Client: The target is UPF0231 protein PM0457 from Pasteurella multocida: MDFQFTSHLGSIMAKCSMGHEAIANWFNSEVRSDSAKIQTVLQQLQTGKTQQDITLIGTEYSVFINQEEVMVRANNLMLEHDQPLEDDFHYYDEESIAFCGTDDFIHFLQSALAFIQS

The starting antibody Fv is: VH: EVQLVQSGAEVKKPGASVKVSCKASGYLRFNSIIHWVRQAPGQGLEWIGGIMWFLGIPKYRQKFQGRVTMTADTSTSTVYMELSSLRSEDTAVYYCARSKLRRSGSITPLGMDVWGQGTLVTVSS VL: DVQVTQSPSSLSASVGDRVTITCRSSQSLLNKYGINLLSWYLHKPGKAPQLLIYEASTRASGVPDRFSGSGSGTDFTLTISSLQPEDFATYYCMQEVKTPLTFGQGTKVEIK

Folding the sequences together gives this model.
């Protein structure tokens, strides 16, 4: 997973590589420059990595984390479940769902924190 | 390494229901889809439906819509398929099978790489 | 629904023969990323199906290199370069580009 942070109008924005856009969307809508939120999540991941799964419920995006991997999804994905999906099983554009390894997600958050603190 | 273990053979009368379980041993990734595929005697393979096991989101082939329900219990890594209003033509071996989505680059399915041992369901009048 | 049709429906072959099986789809199996969502399976009576090839040409883990897949769009081929005794089975192609997922009718490969 590749990513980039930029400063825009006094706030941080993330951009992620193809297949990981939903991670950037989660960050940009739920986190931005909230360094305390990033630090809290990192502390949970680095100290309790082997003990429990972590769920981050946002207003537009939610994150599910276990020892091995992270899933980020748009909250409206569940509303689409009320209708049969007619086309394909991977009706997941990069805007709505993404997956990454837990270590990649930690690295992403560490890099965001470093960018905010620079 | 994931293995899928299915519940045992069932004998049912027409009009009854059957519920087949498919338990994953080992780690089942968040991006896994558990499919159900059957083979009736002398017939080819037929996809019934599949479920995103972690989110509990199913899709069914239209011919089974209204008769099939797929559910997942994430605490036990077990997926269930229930087929109701059974008829003699529902006699088949029922398989569960796992596919994964690619995690990076394009998010695409990678084929059904792990299969359960099969469950024979016999519907006799 | 996307229909996939295999040819031939059956064939007789000897150990060591080169075998080709074709799969033709009623519509393109290229997804929006340019990936062909076609897979090939081997199925023996009393056993679960076994994945051979996915994404038209990628060999699944543990599958011998005598199995190869080719093709794009609507026309696909499974090739067995030198048939072995364990390869006498029924072969299925399957498309995953759209639900319902659909299998070909099968190609039975029998000993001559």
């Amino acid at each position: 997973m590749d990513f980039q942070f930029t400063s825009h109008l006094g706030s941080i924005m993330a951009k992620c590589s193809m297949g990981h856009e939903a991670i950037a969307n989660w960050f940009n809508s739920e986190v931005r420059s909230d360094s305390a939120k990033i630090q809290t999540v990192l502390q949970q991941l680095q100290t309790g990595k082997t003990q429990q799964d972590i769920t981050l419920i946002g207003t537009e995006y939610s994150v599910f984390i276990n020892q091995e991997e992270v899933m980020v999804r748009a909250n409206n994905l569940m509303l689409e479940h009320d209708q049969p999906l007619e086309d394909d099983f991977h009706y997941y554009d990069e805007e709505s769902i993404a997956f990454c390894g837990t270590d990649d997600f930690i690295h992403f958050l560490q890099s965001a924190l470093a960018f905010i603190q620079s | 390494e994931v293995q899928l273990v299915q519940s045992g053979a069932e004998v049912k009368k027409p009009g009854a229901s059957v519920k087949v379980s498919c338990k994953a041993s080992g780690y089942l990734r968040f991006n896994s889809i558990i499919h159900w595929v059957r083979q009736a005697p002398g017939q080819g393979l037929e996809w019934i439906g599949g479920i995103m096991w972690f989110l509990g989101i199913p899709k069914y082939r239209q011919k089974f819509q209204g008769r099939v329900t797929m559910t997942a219990d994430t605490s036990t890594s077990t997926v269930y398929m229930e087929l109701s209003s059974l008829r003699s033509e529902d006699t088949a071996v029922y398989y569960c099978a796992r596919s994964k989505l690619r995690r990076s680059g394009s998010i695409t399915p990678l084929g059904m790489d792990v299969w359960g041992q099969g469950t024979l369901v016999t519907v006799s009048s | 629904d996307v229909q996939v049709t295999q040819s031939p429906s059956s064939l007789s072959a000897s150990v060591g023969d080169r075998v080709t099986i074709t799969c033709r789809s009623s519509q393109s199996l290229l997804n929006k990323y340019g990936i062909n969502l076609l897979s090939w399976y081997l199925h023996k009576p009393g056993k679960a199906p076994q994945l051979l090839i996915y994404e038209a040409s990628t060999r699944a883990s543990g599958v011998p290199d005598r199995f190869s897949g080719s093709g794009s769009g609507t026309d696909f081929t499974l090739t067995i370069s030198s048939l072995q005794p364990e390869d006498f089975a029924t072969y299925y192609c399957m498309q995953e580009v759209k639900t319902p997922l659909t299998f070909g009718q099968g190609t039975k490969v029998e000993i001559k």

Consultant: All structures here, and all gains or losses in binding, are computed rather than measured.

Client: Numbering sequentially along the heavy chain (HC) and light chain (LC), what does LC Val97 to Leu do to the interaction?

Consultant: It is predicted to tighten it, and this design becomes the reference. Valine grazes target Asp88 and His90, while the longer leucine grazes Asp88 and Phe89. Such faint contacts don't explain the gain.

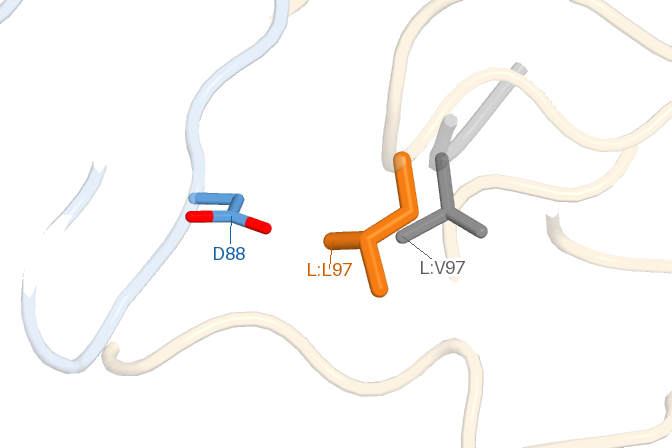
LC Val97 to Leu near target Asp88, with the old side chain gray, the new one orange and the target blue. Only one of the repeated predictions is pictured each time, with dashes for its possible hydrogen bonds; some don't hold up in repeat predictions, and the text doesn't count them.

Client: Would HC Arg103 to Ala with LC Leu101 to Tyr hurt how the binder sticks?

Consultant: Yes, it's predicted to hurt, so the reference stays. The arginine lies against target Phe99 and hydrogen-bonds with His20 and the Cys100 backbone, whereas alanine hardly reaches the target. The tyrosine picks up target Phe89, but the binder shifts position. Either substitution could be responsible.

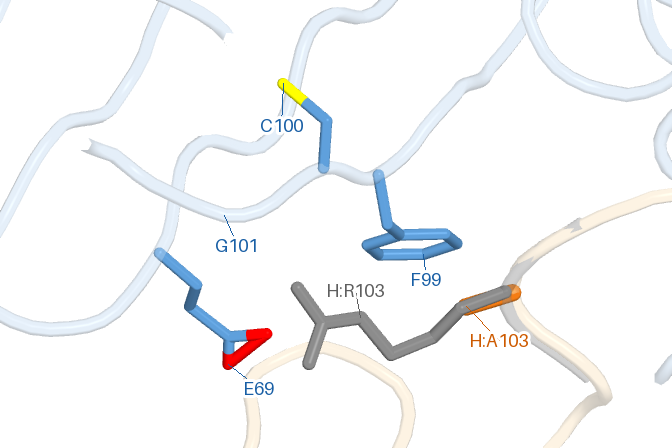
HC Arg103 to Ala, with target Glu69, Phe99, Cys100 and Gly101.

Client: Describe the change in predicted affinity from HC Leu28 to Phe with HC Ser104 to Asp.

Consultant: Predicted affinity falls, and neither is kept. The phenylalanine only brushes target Glu69, and the aspartate, like the serine, only skims target His20. Nearby, HC Tyr27 loses its hydrogen bond and packing with target Glu69, which may be the real cost.

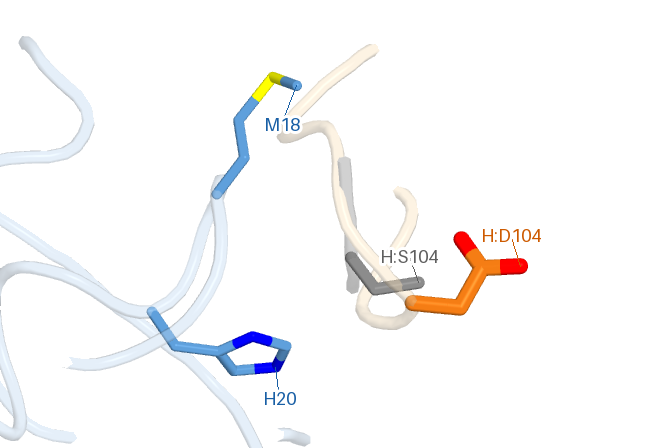
HC Ser104 to Asp beside target Met18 and His20.

Client: What do HC Met52 to Phe and HC Ile107 to Thr do to the interaction?

Consultant: They are predicted to loosen it, so both are dropped. Phenylalanine keeps methionine's contact with target Tyr92, but the smaller, polar threonine gives up isoleucine's packing against target Gly19 and Ile97. The binder also moves, and HC Phe30 loses target Phe64 and Val70. Poorer hydrophobic packing is a plausible cause.

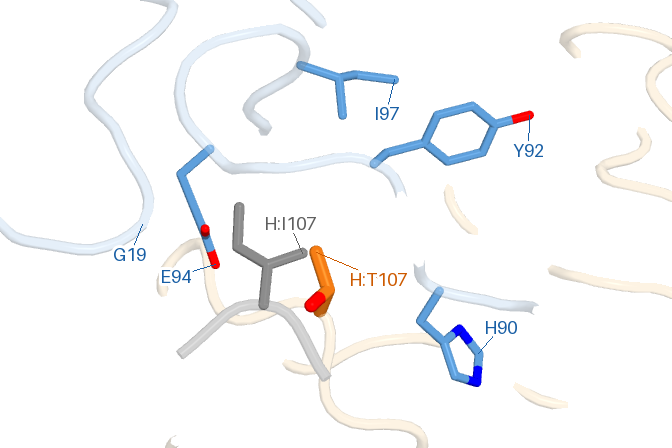
HC Ile107 to Thr among target Gly19, His90, Tyr92, Glu94 and Ile97.

Client: Would HC Arg29 to Asn with HC Arg103 to Ala hurt binding?

Consultant: Yes, that's the prediction, and the reference stands. Asparagine adds a hydrogen bond to target Glu69. Alanine keeps the backbone bond to target His20 but loses Phe99 and Cys100, and HC Gly105 loses its backbone bond to target Met18. The losses along this loop, CDR-H3, seem to outweigh the new bond.

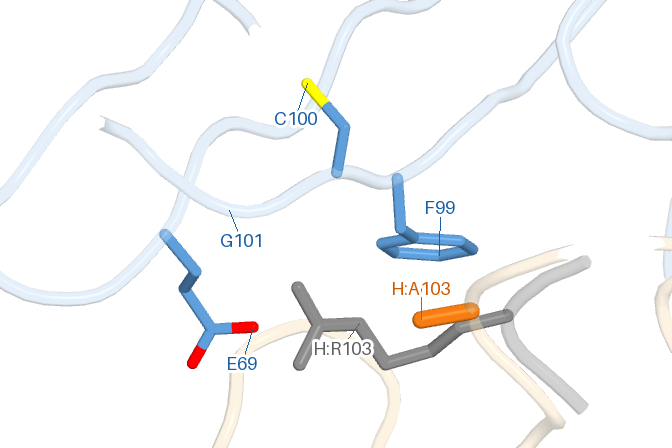
HC Arg103 to Ala, shown with target Glu69 and Phe99 through Gly101.

Client: How does predicted affinity change with HC Arg29 to Gly and LC Thr99 to Ser?

Consultant: Predicted affinity rises slightly, making this the reference. Glycine gives up most of the contact with target Glu69, which now forms a salt bridge with HC Arg103. Where threonine has no steady contact, serine meets target Phe89 and bonds backbone to backbone with Asp87. LC Leu97 also gains a backbone bond to target Phe89. The credit can't be divided between the two.

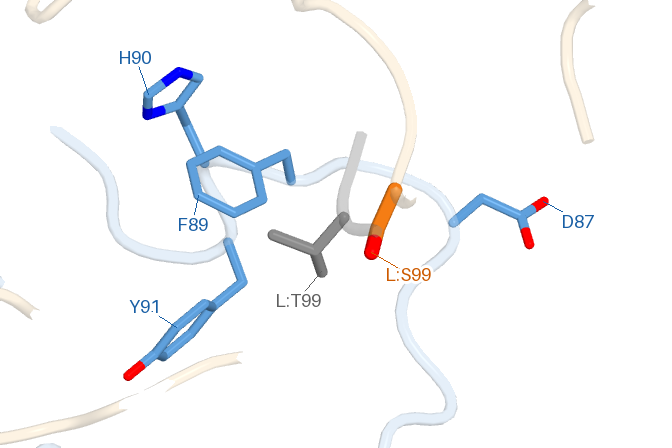
LC Thr99 to Ser near target Asp87, Phe89, His90 and Tyr91.

Client: Say what HC Gly29 to Tyr, HC Phe30 to Tyr, HC Leu55 to Met and LC Leu101 to Val do together.

Consultant: They loosen the modelled interaction and are discarded. HC Tyr29 rests on target Glu69, HC Tyr30 adds a hydrogen bond to target Asn66, and the methionine and valine keep their predecessors' partners. However, the salt bridge from HC Arg103 to target Glu69 disappears, along with some CDR-H3 packing, so the harm may be indirect.

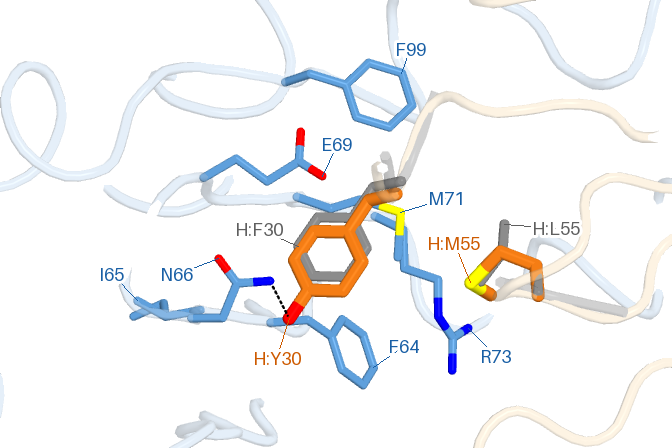
HC Phe30 to Tyr and HC Leu55 to Met, with target Phe64, Asn66, Glu69, Met71, Arg73 and Phe99.

Client: Would HC Met52 to Leu with HC Gly105 to Tyr hurt how it sticks?

Consultant: No, no real effect is expected, and the reference is unchanged. Leucine still meets target Tyr92. Tyrosine keeps the backbone bond to target Met18 and adds packing there, but loses the bond to Gly19. The HC Arg103 salt bridge goes too, so gains and losses may cancel.

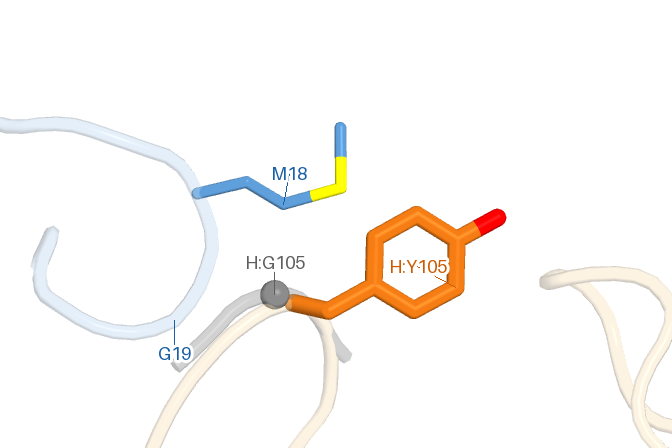
HC Gly105 to Tyr beside target Met18 and Gly19.

Client: What happens to predicted affinity with HC Met52 to Phe, HC Ser104 to Asp, HC Ser106 to Glu and HC Ile107 to Arg?

Consultant: Predicted affinity rises slightly, and all four enter the reference. The phenylalanine ring reaches target Met71 and Ile97 as well as Tyr92. Aspartate hydrogen-bonds to target His20 and glutamate lies against Met18, where the serines make only glancing contact.

Isoleucine's packing on target Gly19 and Glu94 gives way to an arginine that runs along Tyr92, Asp93, Ile97 and Phe99 and bonds to the backbones of Gly19 and Ile97. A long side chain tipped with hydrogen-bond donors seems to suit that site, though no substitution is isolated. The phenylalanine and aspartate both appear in earlier losing trials, so their companions probably matter.

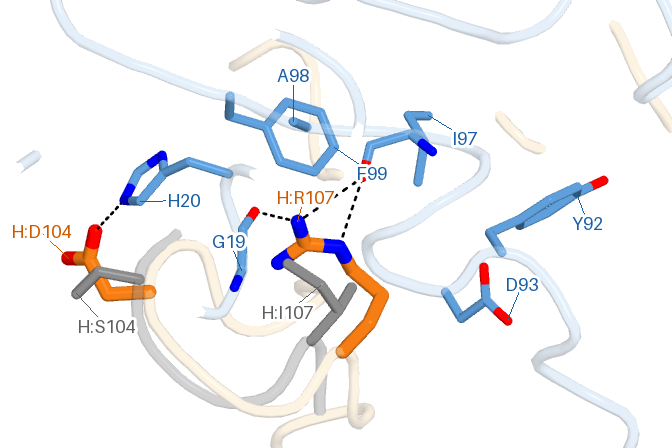
HC Ile107 to Arg and HC Ser104 to Asp, with target Gly19, His20, Tyr92, Asp93, Ile97 and Phe99.

Client: What does LC Leu97 to His do to the interaction?

Consultant: Nothing notable; it is predicted to hold, and leucine stays. Histidine loses the backbone bond to target Phe89, but LC Lys98 and LC Ser99 gain contacts with target Asp87, which may compensate.

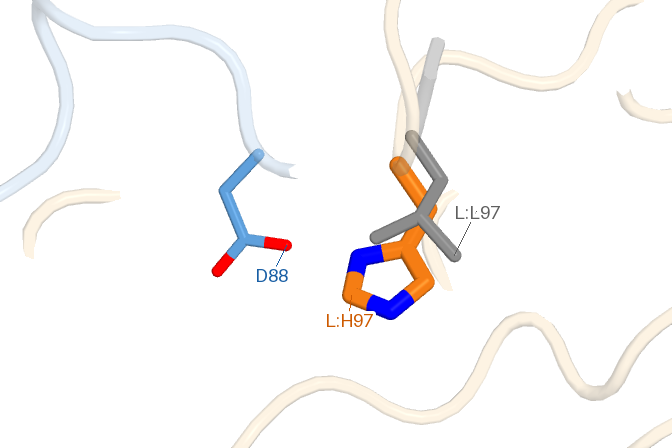
LC Leu97 to His near target Asp88.

Client: Would HC Asn31 to Ser with HC Arg103 to Ala hurt binding?

Consultant: Yes, it's expected to hurt, and neither is carried forward. Serine keeps the contact with target Phe99 and adds a backbone bond to Tyr92. Alanine, short and uncharged, loses both the salt bridge to target Glu69 and the packing on Phe99, which looks like the greater cost. HC Asp104 also lets go of target His20.

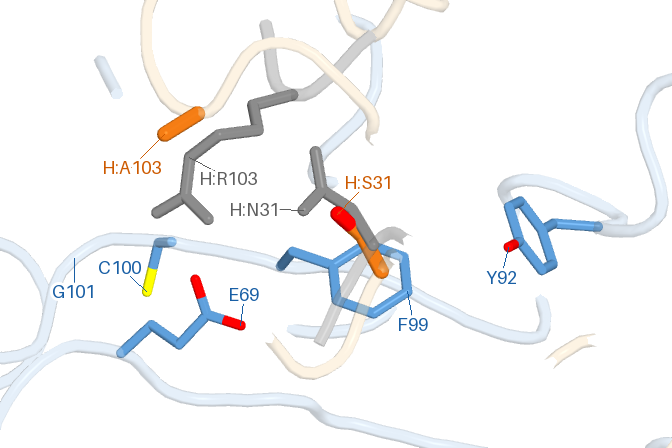
HC Arg103 to Ala and HC Asn31 to Ser, with target Glu69, Tyr92 and Phe99.

Client: Describe the change in predicted affinity from HC Asn31 to Arg with HC Arg103 to Tyr.

Consultant: Predicted affinity falls, so the reference remains. The new arginine takes over the salt bridge to target Glu69 while still touching Phe99. The tyrosine leaves those two for target Cys100 and Gly101, and HC Tyr27 loses its packing on Glu69. Supplying the charge from another position apparently doesn't replace the original arrangement.

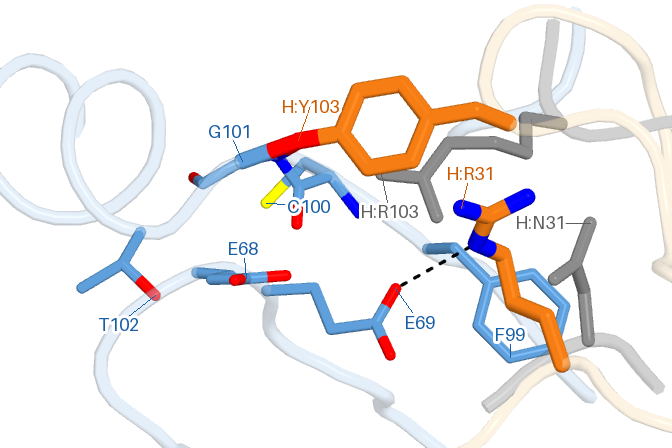
HC Arg103 to Tyr and HC Asn31 to Arg, with target Glu69, Phe99, Cys100 and Gly101.

Client: What do HC Asn31 to Ser, HC Arg103 to Ala, HC Asp104 to Ser and HC Gly105 to Arg do to the interaction?

Consultant: They are predicted to loosen it greatly, and none is kept. HC Ser31 still meets target Phe99, but HC positions 103 and 104 lose their hold on target Glu69, Phe99 and His20. The new arginine leans on target Met18 without glycine's backbone bond. Losing neighbouring anchors together may explain the size of the drop.

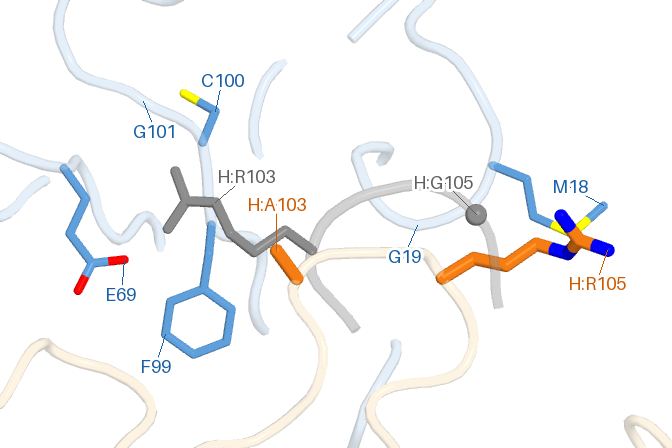
HC Arg103 to Ala and HC Gly105 to Arg, with target Met18, Gly19, Glu69 and Phe99.

Client: Would HC Asn31 to Arg with HC Pro109 to Phe hurt how it sticks?

Consultant: Yes, it's predicted to hurt slightly, so the reference stays. Arginine again bridges to target Glu69, but HC Tyr27 loses its contacts there, suggesting competition for one carboxylate. Phenylalanine trades proline's contact with target His90 for Phe89, and removing the rigid proline might also relax the loop.

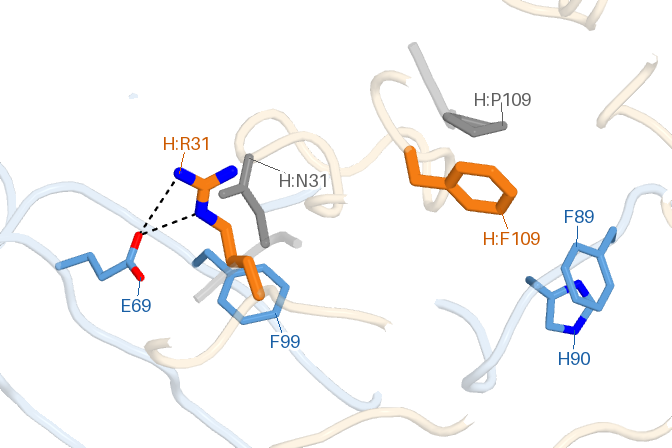
HC Asn31 to Arg and HC Pro109 to Phe, with target Glu69, Phe89, His90 and Phe99.

Client: How does predicted affinity respond to HC Gly105 to Arg with LC Leu101 to Tyr?

Consultant: Predicted affinity falls, and both are dropped. Arginine again replaces the backbone bond to target Met18 with packing. Tyrosine exchanges leucine's contact with target Phe89 for a hydrogen bond to Asp88. The binder shifts, and HC His35 and HC Trp47 lose that ring too, perhaps because tyrosine crowds its pocket.

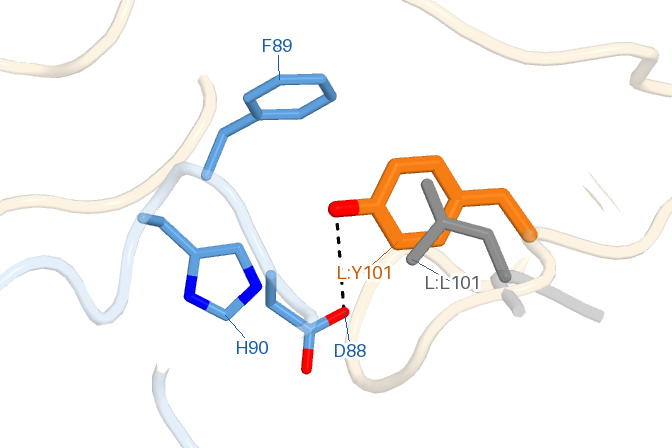
LC Leu101 to Tyr near target Asp88, Phe89 and His90.

Client: Say what LC Glu96 to Phe does to the interaction.

Consultant: It loosens the computed interaction, so glutamate stays. Glutamate only brushes target Phe89 and His90, while phenylalanine settles against Phe89. But HC Lys59 loses that same ring and HC Leu101 loses target Tyr92, so the added bulk may displace existing contacts.

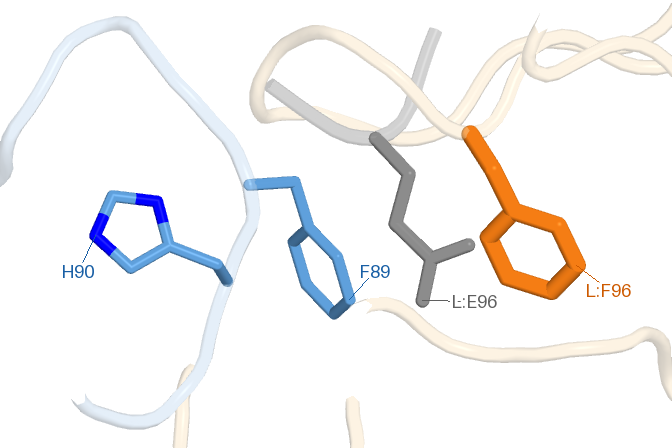
LC Glu96 to Phe beside target Phe89 and His90.

Client: Would LC Lys98 to Ser hurt binding?

Consultant: No, the prediction shows no real effect, and the reference keeps lysine. Serine loses the salt bridge to target Asp88 and just grazes Asp87. That bridge may be worth little, or new packing, such as HC Ile33 on target Phe89, may offset it.

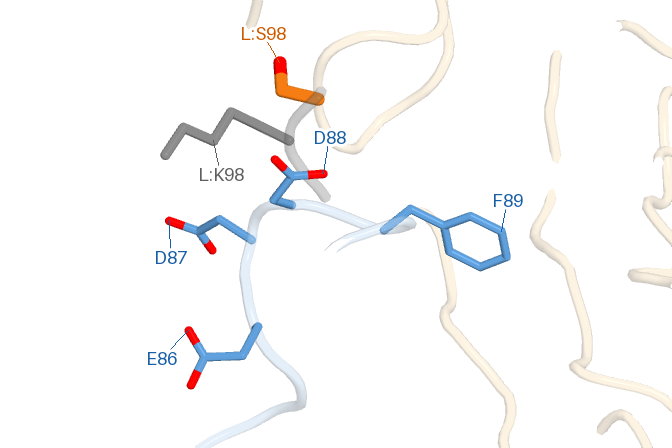
LC Lys98 to Ser near target Glu86 through Phe89.

Client: Which design is best overall?

Consultant: The one carrying HC Arg29 to Gly, Met52 to Phe, Ser104 to Asp, Ser106 to Glu and Ile107 to Arg, plus LC Val97 to Leu and Thr99 to Ser. It is predicted to be far better than the start, with moderate confidence in the modelled interface.

Its sequence is: VH: EVQLVQSGAEVKKPGASVKVSCKASGYLGFNSIIHWVRQAPGQGLEWIGGIFWFLGIPKYRQKFQGRVTMTADTSTSTVYMELSSLRSEDTAVYYCARSKLRRDGERTPLGMDVWGQGTLVTVSS VL: DVQVTQSPSSLSASVGDRVTITCRSSQSLLNKYGINLLSWYLHKPGKAPQLLIYEASTRASGVPDRFSGSGSGTDFTLTISSLQPEDFATYYCMQELKSPLTFGQGTKVEIK

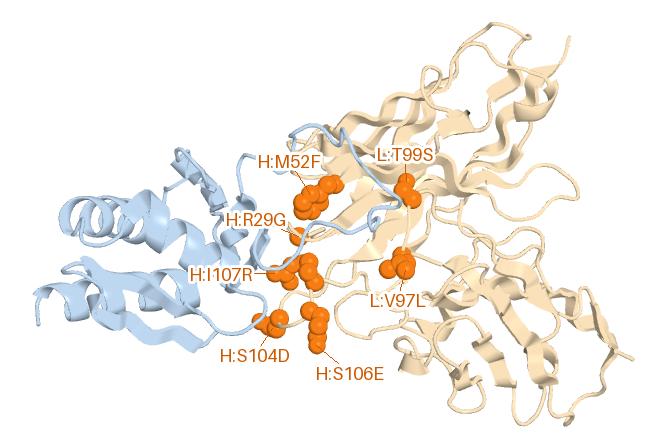
The final complex, with the target pale blue, the binder pale orange and side chains that differ from the start as orange spheres.

Client: What does this target want from a binder?

Consultant: The predictions favor aromatic and aliphatic side chains over target Phe64, Met71 and their neighbours, supplied by HC Phe30, Phe52, Phe54 and Leu55, with HC Tyr27 hydrogen-bonding to target Asn66 and Glu69.

In CDR-H3 they favor HC Arg103, which can lie on target Phe99 and pair with Glu69. Every trial replacing it fares worse, though none changes it alone. The best design also has HC Asp104 bonding to target His20, a backbone bond from HC position 105 to target Met18, and the long HC Arg107 reaching the backbones of target Gly19 and Ile97.

Around target Phe89, they favor the modestly sized LC Leu97, Ser99 and Leu101 beside HC His35 and Trp47. They argue against phenylalanine at LC position 96 and, less directly, against tyrosine at LC position 101, arginine at HC position 31, and any new contact that costs CDR-H3 several of its anchors.